The target is a bacterial KilA-N DNA-binding domain-containing protein.

Target sequence: MSPTANEKPPTSPSAPVLLPRIEGRILILRGHKVMIDADLAALYGVPTRRLNEQVKRNRDRFPGDFMFQLDAAEKAEVVANCDHLSKLKFSKTLPYAFTEHGAIQAANVLASPQAVEMGIYVVRAFVRLRELAGVHVLPAWL

Starting minibinder: MKNEKQKKYFKKGLEKESKKELKKRYKSNKEFYEQLKEIYGEGSEQLEIVEGSIEALEELIKR

Folding the sequences together gives this model.
Amino acid sequence: MSPTANEKPPTSPSAPVLLPRIEGRILILRGHKVMIDADLAALYGVPTRRLNEQVKRNRDRFPGDFMFQLDAAEKAEVVANCDHLSKLKFSKTLPYAFTEHGAIQAANVLASPQAVEMGIYVVRAFVRLRELAGVHVLPAWL
Amino acid sequence: MKNEKQKKYFKKGLEKESKKELKKRYKSNKEFYEQLKEIYGEGSEQLEIVEGSIEALEELIKR
């Protein structure tokens, strides 16, 4: 007697659940879609400190269109408008923001299985937000 | 266009890594590249970021 039960295809709920949550972590700063270092590090499975150390060691791979550091006014605005980042007001450091290219480079530099896996979801979130804002002008190369 | 610059930067940052670590990075970056390729297509700036690292890793692993 062999089990001939119809096996459902594997369903991965992670993409439908993760994508909207990741999209909610993408901010607009200086006219660019970005993710704050703390949020990106959490998704990539590393402490923020470790992500920022890797960036510092590899600064030449993170030009200004990949990553920039928030000024005090920008930090204050992020803290005021993003409940999940409210604890940043107690930090004395200014966070970094990563663009779509910066998030790719961060995963590339970390090169861990989690960073690569989550990097794909982060990229898909950036792409989806760009496509949903299709009435806006996007970088020509996209 | 950024392929040569990206490769140069990655080689400089990876020269001190052990061969075992280089192979782990290669596996992860190769997988990342294949998935990014499906999203962006060949010739995209996003894909070029990872292409440089893969080429650099291949050269360093061979040594």
């Amino acid at each position: 007697m062999s089990p001939t039960a119809n096996e459902k295809p594997p369903t991965s709920p992670s993409a439908p659940v993760l994508l909207p949550r990741i999209e909610g972590r993408i901010l607009i700063l200086r006219g660019h879609k970005v993710m704050i270092d703390a949020d990106l590090a959490a998704l990539y499975g590393v402490p923020t400190r470790r992500l920022n150390e890797q960036v510092k060691r590899n600064r030449d791979r993170f030009p200004g269109d990949f990553m920039f550091q928030l000024d005090a006014a920008e930090k204050a605005e992020v803290v005021a408008n993003c409940d999940h980042l409210s604890k940043l007001k107690f930090s004395k450091t200014l966070p970094y923001a990563f663009t779509e290219h910066g998030a790719i480079q961060a995963a590339n530099v970390l090169a861990s299985p989690q960073a690569v896996e989550m990097g794909i979801y982060v990229v898909r979130a950036f792409v989806r937000l760009r496509e949903l804002a299709g009435v806006h002008v996007l970088p020509a190369w996209l | 266009m950024k392929n040569e610059k990206q490769k140069k930067y990655f080689k400089k940052g990876l020269e001190k890594e052990s061969k075992k670590e280089l192979k782990k990075r290669y596996k992860s970056n190769k997988e990342f590249y294949e998935q990014l390729k499906e999203i962006y297509g060949e010739g995209s700036e996003q894909l070029e970021i990872v292409e440089g690292s893969i080429e650099a890793l291949e050269e360093l692993i061979k040594r």

All structures and binding effects here are computed predictions, not measurements.

## Variant 1

Binder Ile39, which rests in helix 2 against target Ile120, Val123 and Arg124, becomes Glu. The predicted call: far worse. Glu39 forms a salt bridge with Arg124 but gives up the packing, apparently a poor trade on this largely nonpolar patch. The starting design remains the incumbent.

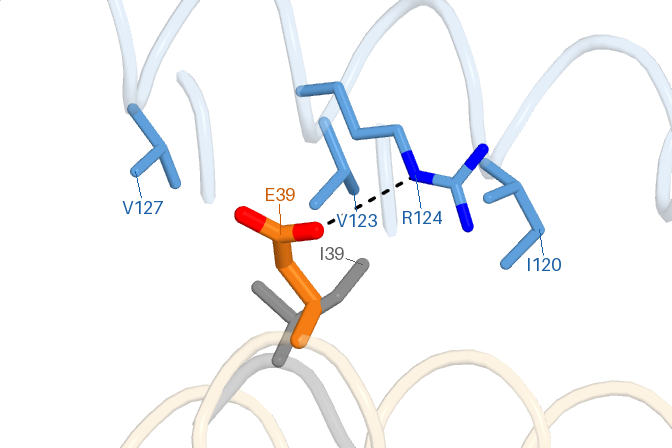
Ile39 to Glu (old side chain gray, new orange), with target Ile120, Val123 and Arg124 in blue. Here and below, any dashes link polar atoms that lie close in one sampled model; the description keeps to bonds found in a majority of the models.

## Variant 2

Phe32 to Trp enlarges a helix 2 ring nestled among target Ile104, Ala107, Asn108, Val116, Gly119 and Ile120. As modeled, it appears to enhance binding. The indole keeps those contacts, reaches target Val123 and hydrogen bonds to the Ile104 backbone, probably filling the pocket more completely. Trp32 carries forward.

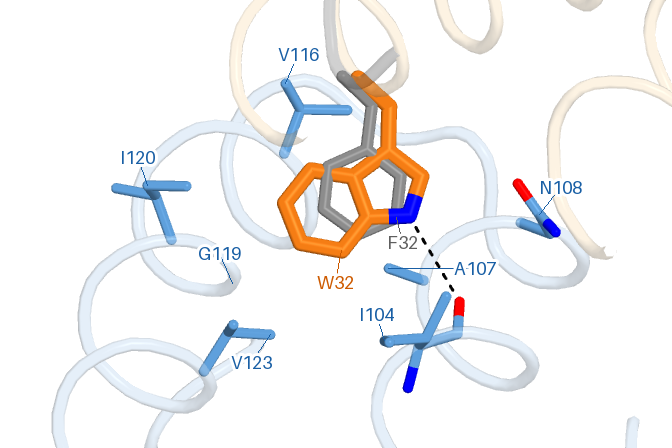
Phe32 to Trp among target Ile104, Ile120 and Val123.

## Variant 3

Phe10 to Thr shrinks a helix 1 residue lying against target Arg61, Gln105 and Asn108. Here's the deal: it is predicted to bind better. Thr10 and binder Ser53 both hydrogen bond to Arg61, so a small hydroxyl side chain may suit this polar patch better than a ring. Thr10 joins the incumbent.

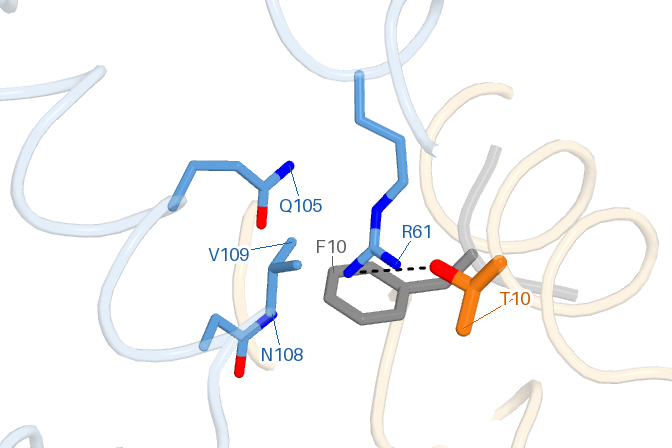
Phe10 to Thr beside target Arg61, Gln105 and Asn108.

## Variant 4

Gln35 to Phe replaces a helix 2 residue that touches target Ile120 and hydrogen bonds to the Val116 backbone. Predicted classification: strongly affinity-reducing. The ring contacts target Ile120, Val123 and Arg124, but that hydrogen bond disappears, along with bonds from binder Asn29 and Glu45. Extra packing seemingly cannot compensate.

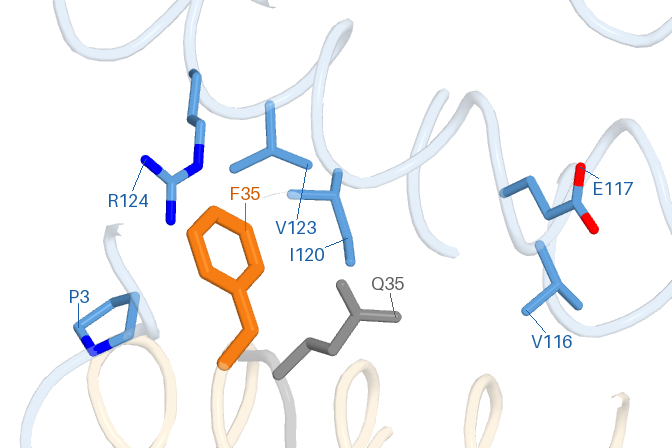
Gln35 to Phe near target Val116, Ile120 and Arg124.

## Variant 5

Gly13 to Ala adds a methyl at a helix 1 position with no stable target contact. Computed binding strength shrinks sharply. Ala13 only grazes target Asn58, and the contacts don't explain the drop.

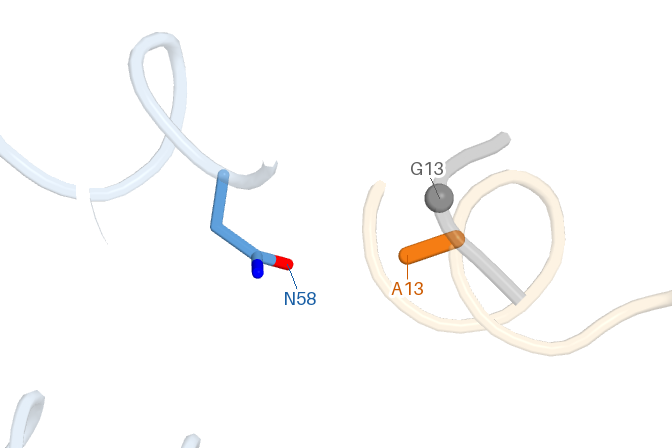
Gly13 to Ala near target Asn58.

## Variant 6

Ile49 to Trp alters a helix 3 residue seated against target Phe66, His101 and Gln105. The predicted verdict is greatly reduced binding. No reliable bound arrangement emerges, perhaps because the indole is too large for this site.

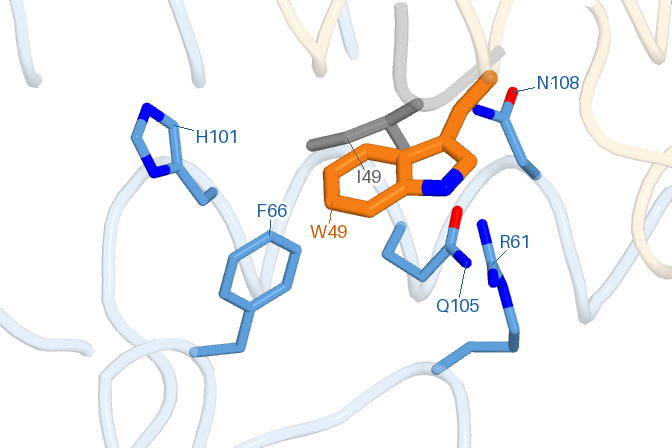
Ile49 to Trp with target Phe66, His101 and Gln105.

## Variant 7

Thr10 to Tyr, Asn29 to Leu and Gln46 to Leu come together. The originals contact target Arg61, Asn108, and His101 plus Ile104, respectively. The computed call: far worse. The binder cannot be placed with confidence. Losing the hydrogen bonds of Thr10 and Asn29 could matter, but no substitution is isolated.

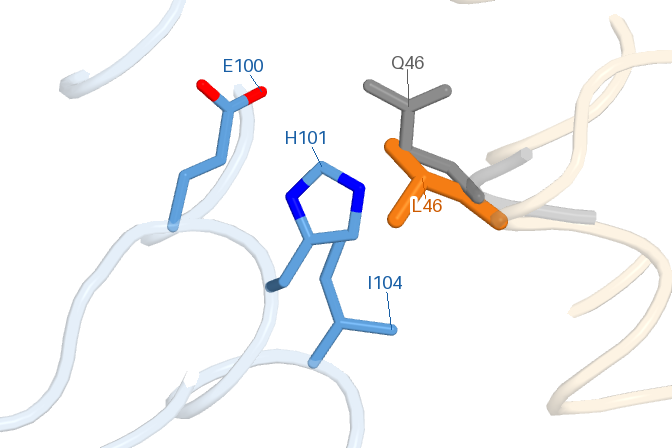
Gln46 to Leu with target Glu100, His101 and Ile104.

## Variant 8

This variant combines Lys2 to Glu, Glu17 to Asp and Arg25 to Phe. Lys2 brushes target Asp65, loop residue Glu17 has no regular partner, and Arg25 hydrogen bonds to the target's Val109 backbone while touching Ala111. In the model, the set appears to impair binding severely.

Asp17 gains a salt bridge to target Arg57, Glu2 makes no lasting contact, and Phe25 keeps only Ala111. Binder Gln6, Tyr9 and Thr10 also lose interactions, suggesting that helix 1 loosens.

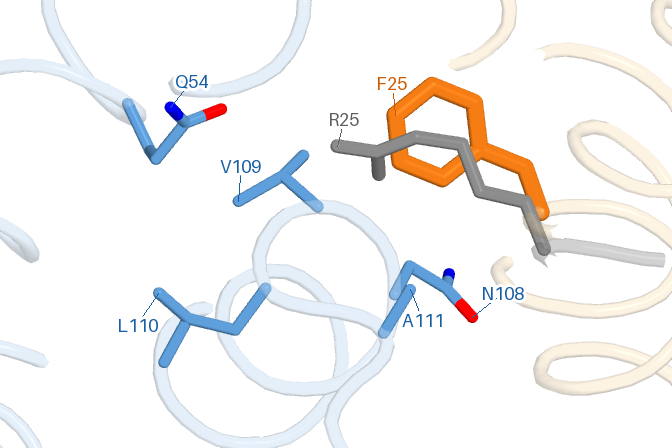
Arg25 to Phe near target Val109 and Ala111.

## Variant 9

Next come Lys2 to Phe, Tyr9 to Ser and Gln35 to Leu. Lys2 skims target Asp65, Tyr9 lies against target Asp60 and Arg61, and Gln35 engages target Val116 and Ile120. The upshot: it is expected to bind much worse. Its placement is uncertain, and losing either the Tyr9 ring or the Gln35 amide might contribute.

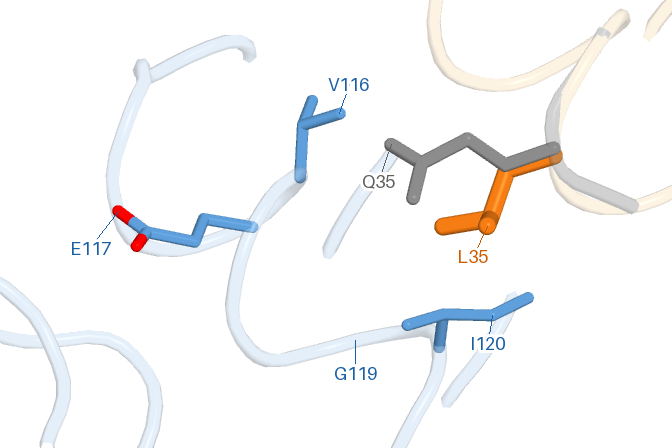
Gln35 to Leu, overlaid on the earlier pose, with target Val116 and Ile120.

## Variant 10

Trp32 to Asp removes the indole from the target pocket around Ile104, Ile120 and Val123. It classifies as strongly affinity-reducing in the prediction. No dependable complex results, plausibly because a short carboxylate leaves the hydrophobic pocket unfilled and is costly to bury.

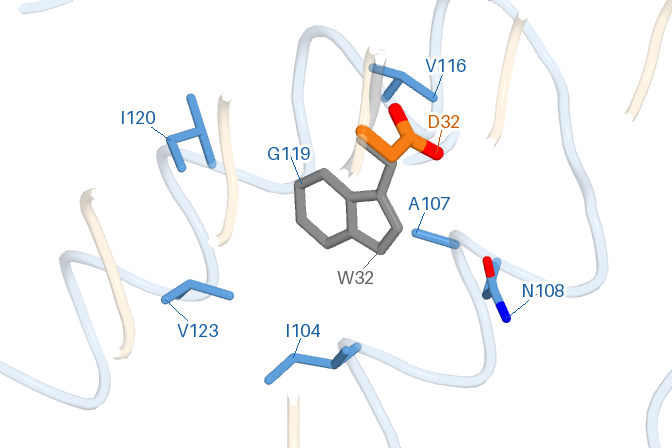
Trp32 to Asp, overlaid on the earlier pose, with target Ile104, Ile120 and Val123.

## Variant 11

Ile49 to Leu moves a branch point against target Phe66, His101 and Gln105. Predicted binding strength shrinks. Leu49 keeps Phe66 and His101 but loses Gln105, and a new salt bridge from binder Lys12 to target Asp60 doesn't rescue it. Shape seems to matter as well as hydrophobicity.

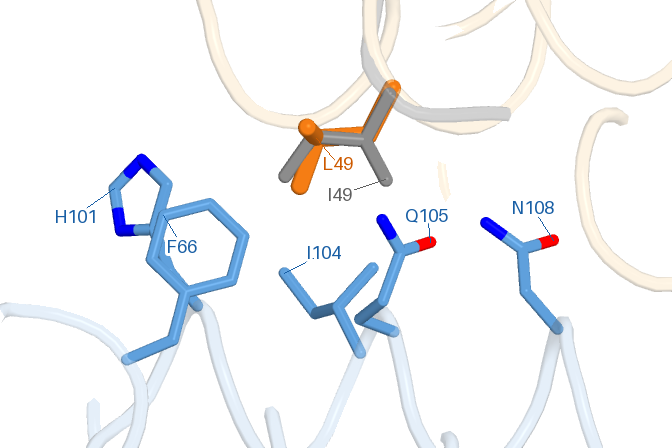
Ile49 to Leu against target Phe66, His101 and Gln105.

## Variant 12

Ile49 to Tyr offers the same target residues a phenol. The computed verdict is much weaker binding. Tyr49 retains only target Gln105, and binder Asn29 and Glu45 lose hydrogen bonds. The site probably fits isoleucine too closely to accept a ring.

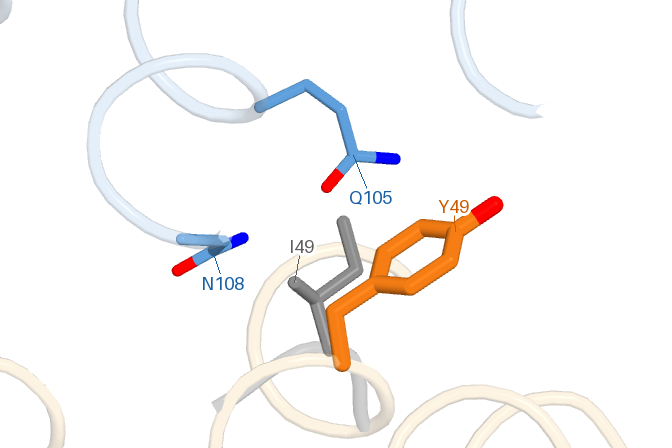
Ile49 to Tyr, with the old binder overlaid on the new pose, near target Gln105 and Asn108.

## Variant 13

Here the substitutions are Glu17 to Trp, Leu36 to Asp and Glu45 to Leu. Glu17 lacks a steady partner, Leu36 leans on target Ile104 and Val123, and Glu45 hydrogen bonds to target His101. The modeled call: far worse. There is no trustworthy pose. Placing Asp36's charge against nonpolar surface is one suspect, though the effects can't be separated.

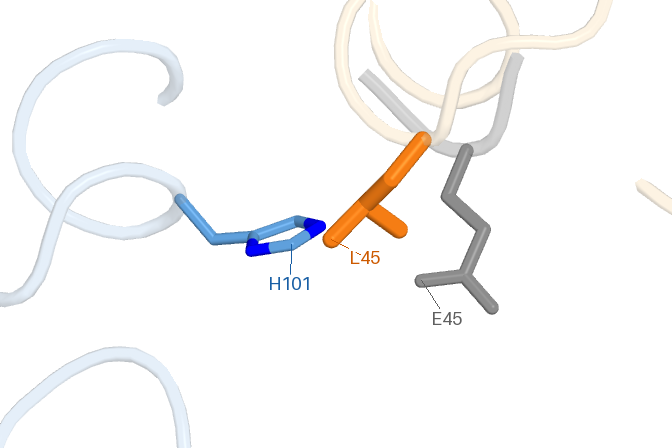
Glu45 to Leu, overlaid on the earlier pose, with target His101.

## Variant 14

Ser53 to Gln lengthens a helix 3 residue that hydrogen bonds to target Arg61 and Asn108. As modeled, it appears to impair binding greatly. Gln53 still bonds to both, reaching Asn108 at its backbone, but binder Thr10, Asn29 and Glu45 lose hydrogen bonds. The longer side chain may nudge the interface out of register.

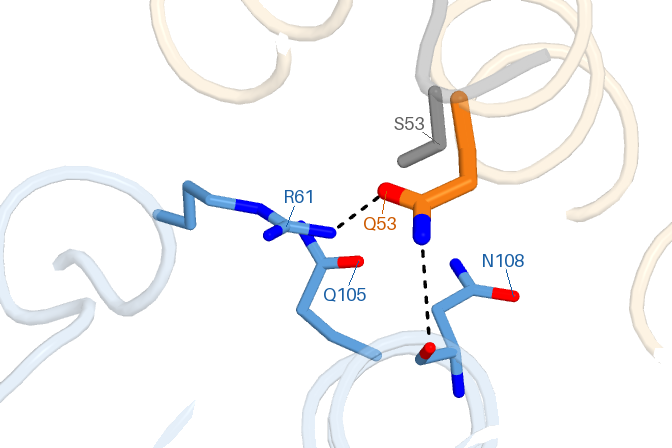
Ser53 to Gln beside target Arg61 and Asn108.

## Variant 15

Tyr40 to Met changes a loop residue that hydrogen bonds to target Glu100 and covers Ile104, Val123 and Val127. Here's the deal: predicted binding is much worse. Met40 makes only glancing contacts, likely because it offers neither the broad ring nor the hydroxyl.

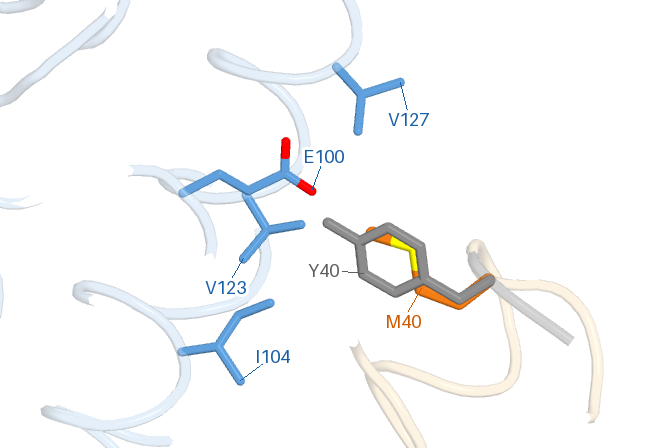
Tyr40 to Met with target Glu100, Ile104, Val123 and Val127.

## Variant 16

Arg25 to Tyr swaps the helix 2 residue contacting target Ala111 and the Val109 backbone. Computed classification: strongly affinity-reducing. The bound geometry is unresolved, but a rigid ring may be unable to reproduce arginine's hydrogen bond.

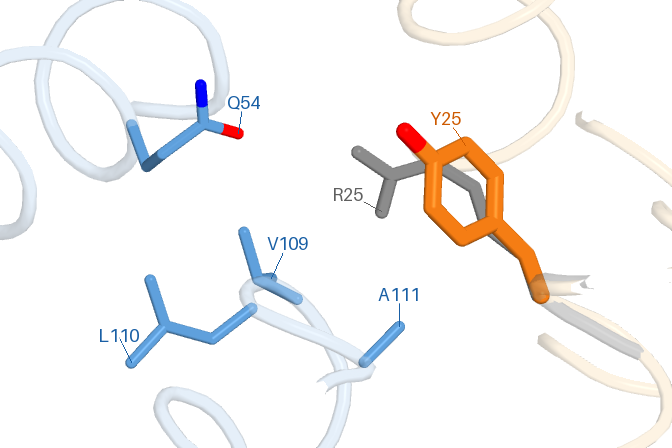
Arg25 to Tyr, overlaid on the earlier pose, with target Val109 and Ala111.

## Variant 17

Gly13 to Ala, Glu17 to Gln and Val50 to Ser come together. Of the originals, only Val50 in helix 3 has a steady contact, with target Asn108. For this variant, predicted binding strength grows, and all three substitutions enter the incumbent.

Ser50 hydrogen bonds to Asn108, Ala13 lightly brushes target Arg57, Asn58 and Arg61, and Gln17 stays unengaged. Giving the Asn108 amide a polar partner may help, but Ser50 is never tested alone. Ala13 fares badly by itself, so its effect seems to depend on context.

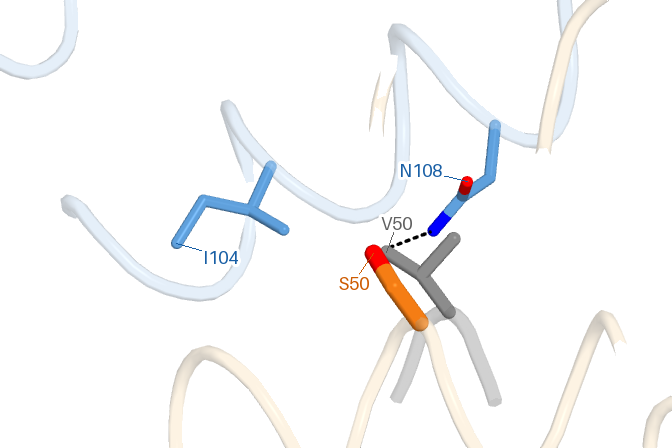
Val50 to Ser beside target Ile104 and Asn108.

## Variant 18

This variant combines Leu14 to Gln, Arg25 to Lys and Asn29 to Ser. Leu14 grazes target Arg61, while Arg25 and Asn29 hydrogen bond to the target backbone at Val109 and Asn108. The predicted verdict is greatly reduced binding.

The binder sits differently, with Gln14 bonding to the target's Ala111 backbone, Lys25 against target Pro113 and Ser29 just reaching target Val116. The lost backbone bonds may have helped set its orientation.

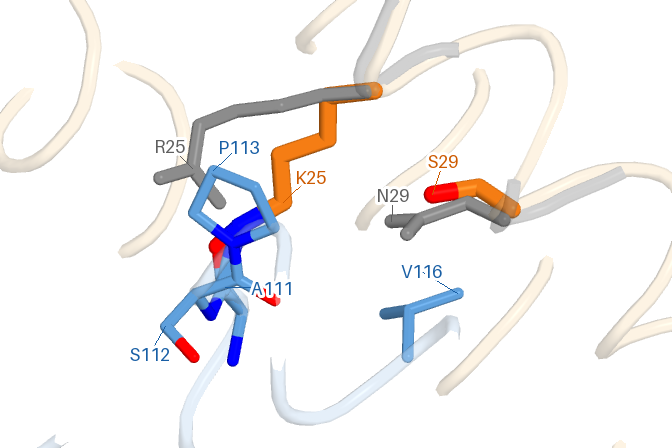
Arg25 to Lys and Asn29 to Ser, with the old binder overlaid on the new pose, near target Pro113 and Val116.

## What the predictions favor

The best design is variant 17, predicted to bind far better than the start. It carries Phe10 to Thr, Gly13 to Ala, Glu17 to Gln, Phe32 to Trp and Val50 to Ser.

Final sequence: MKNEKQKKYTKKALEKQSKKELKKRYKSNKEWYEQLKEIYGEGSEQLEISEGSIEALEELIKR

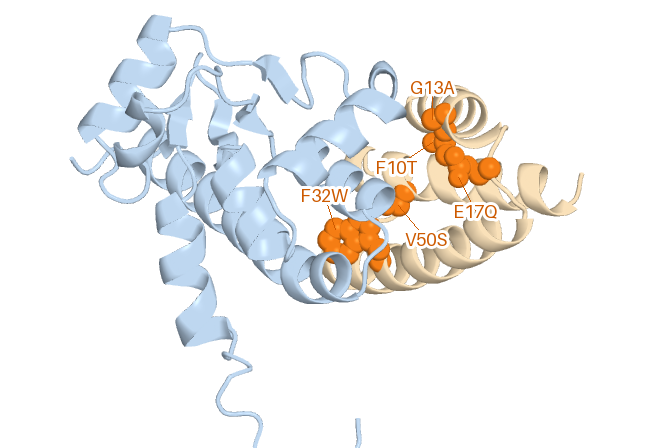
The final complex, with the target pale blue, the binder pale orange and substituted side chains as orange spheres.

The predictions favor a closely fitted hydrophobic center. Binder Trp32 fills the pocket between target Ile104 and Ile120, with Leu36 and Ile39 of the binder covering adjacent nonpolar surface. Binder Tyr40 adds a ring and a hydroxyl for target Glu100, and binder Ile49 suits target Phe66, His101 and Gln105 better than any replacement tried.

Around that center, they favor hydrogen bonds. Small hydroxyl residues at binder positions 10, 50 and 53 serve target Arg61 and Asn108, while binder Arg25, Asn29 and Gln35 hold the target backbone.

On the binder, the modeled results argue against carboxylates at 32 or 39, aromatic rings at 25, 35 or 49, methionine at 40 and a longer side chain at 53. In these variants, a new salt bridge never makes up for lost packing or hydrogen bonds.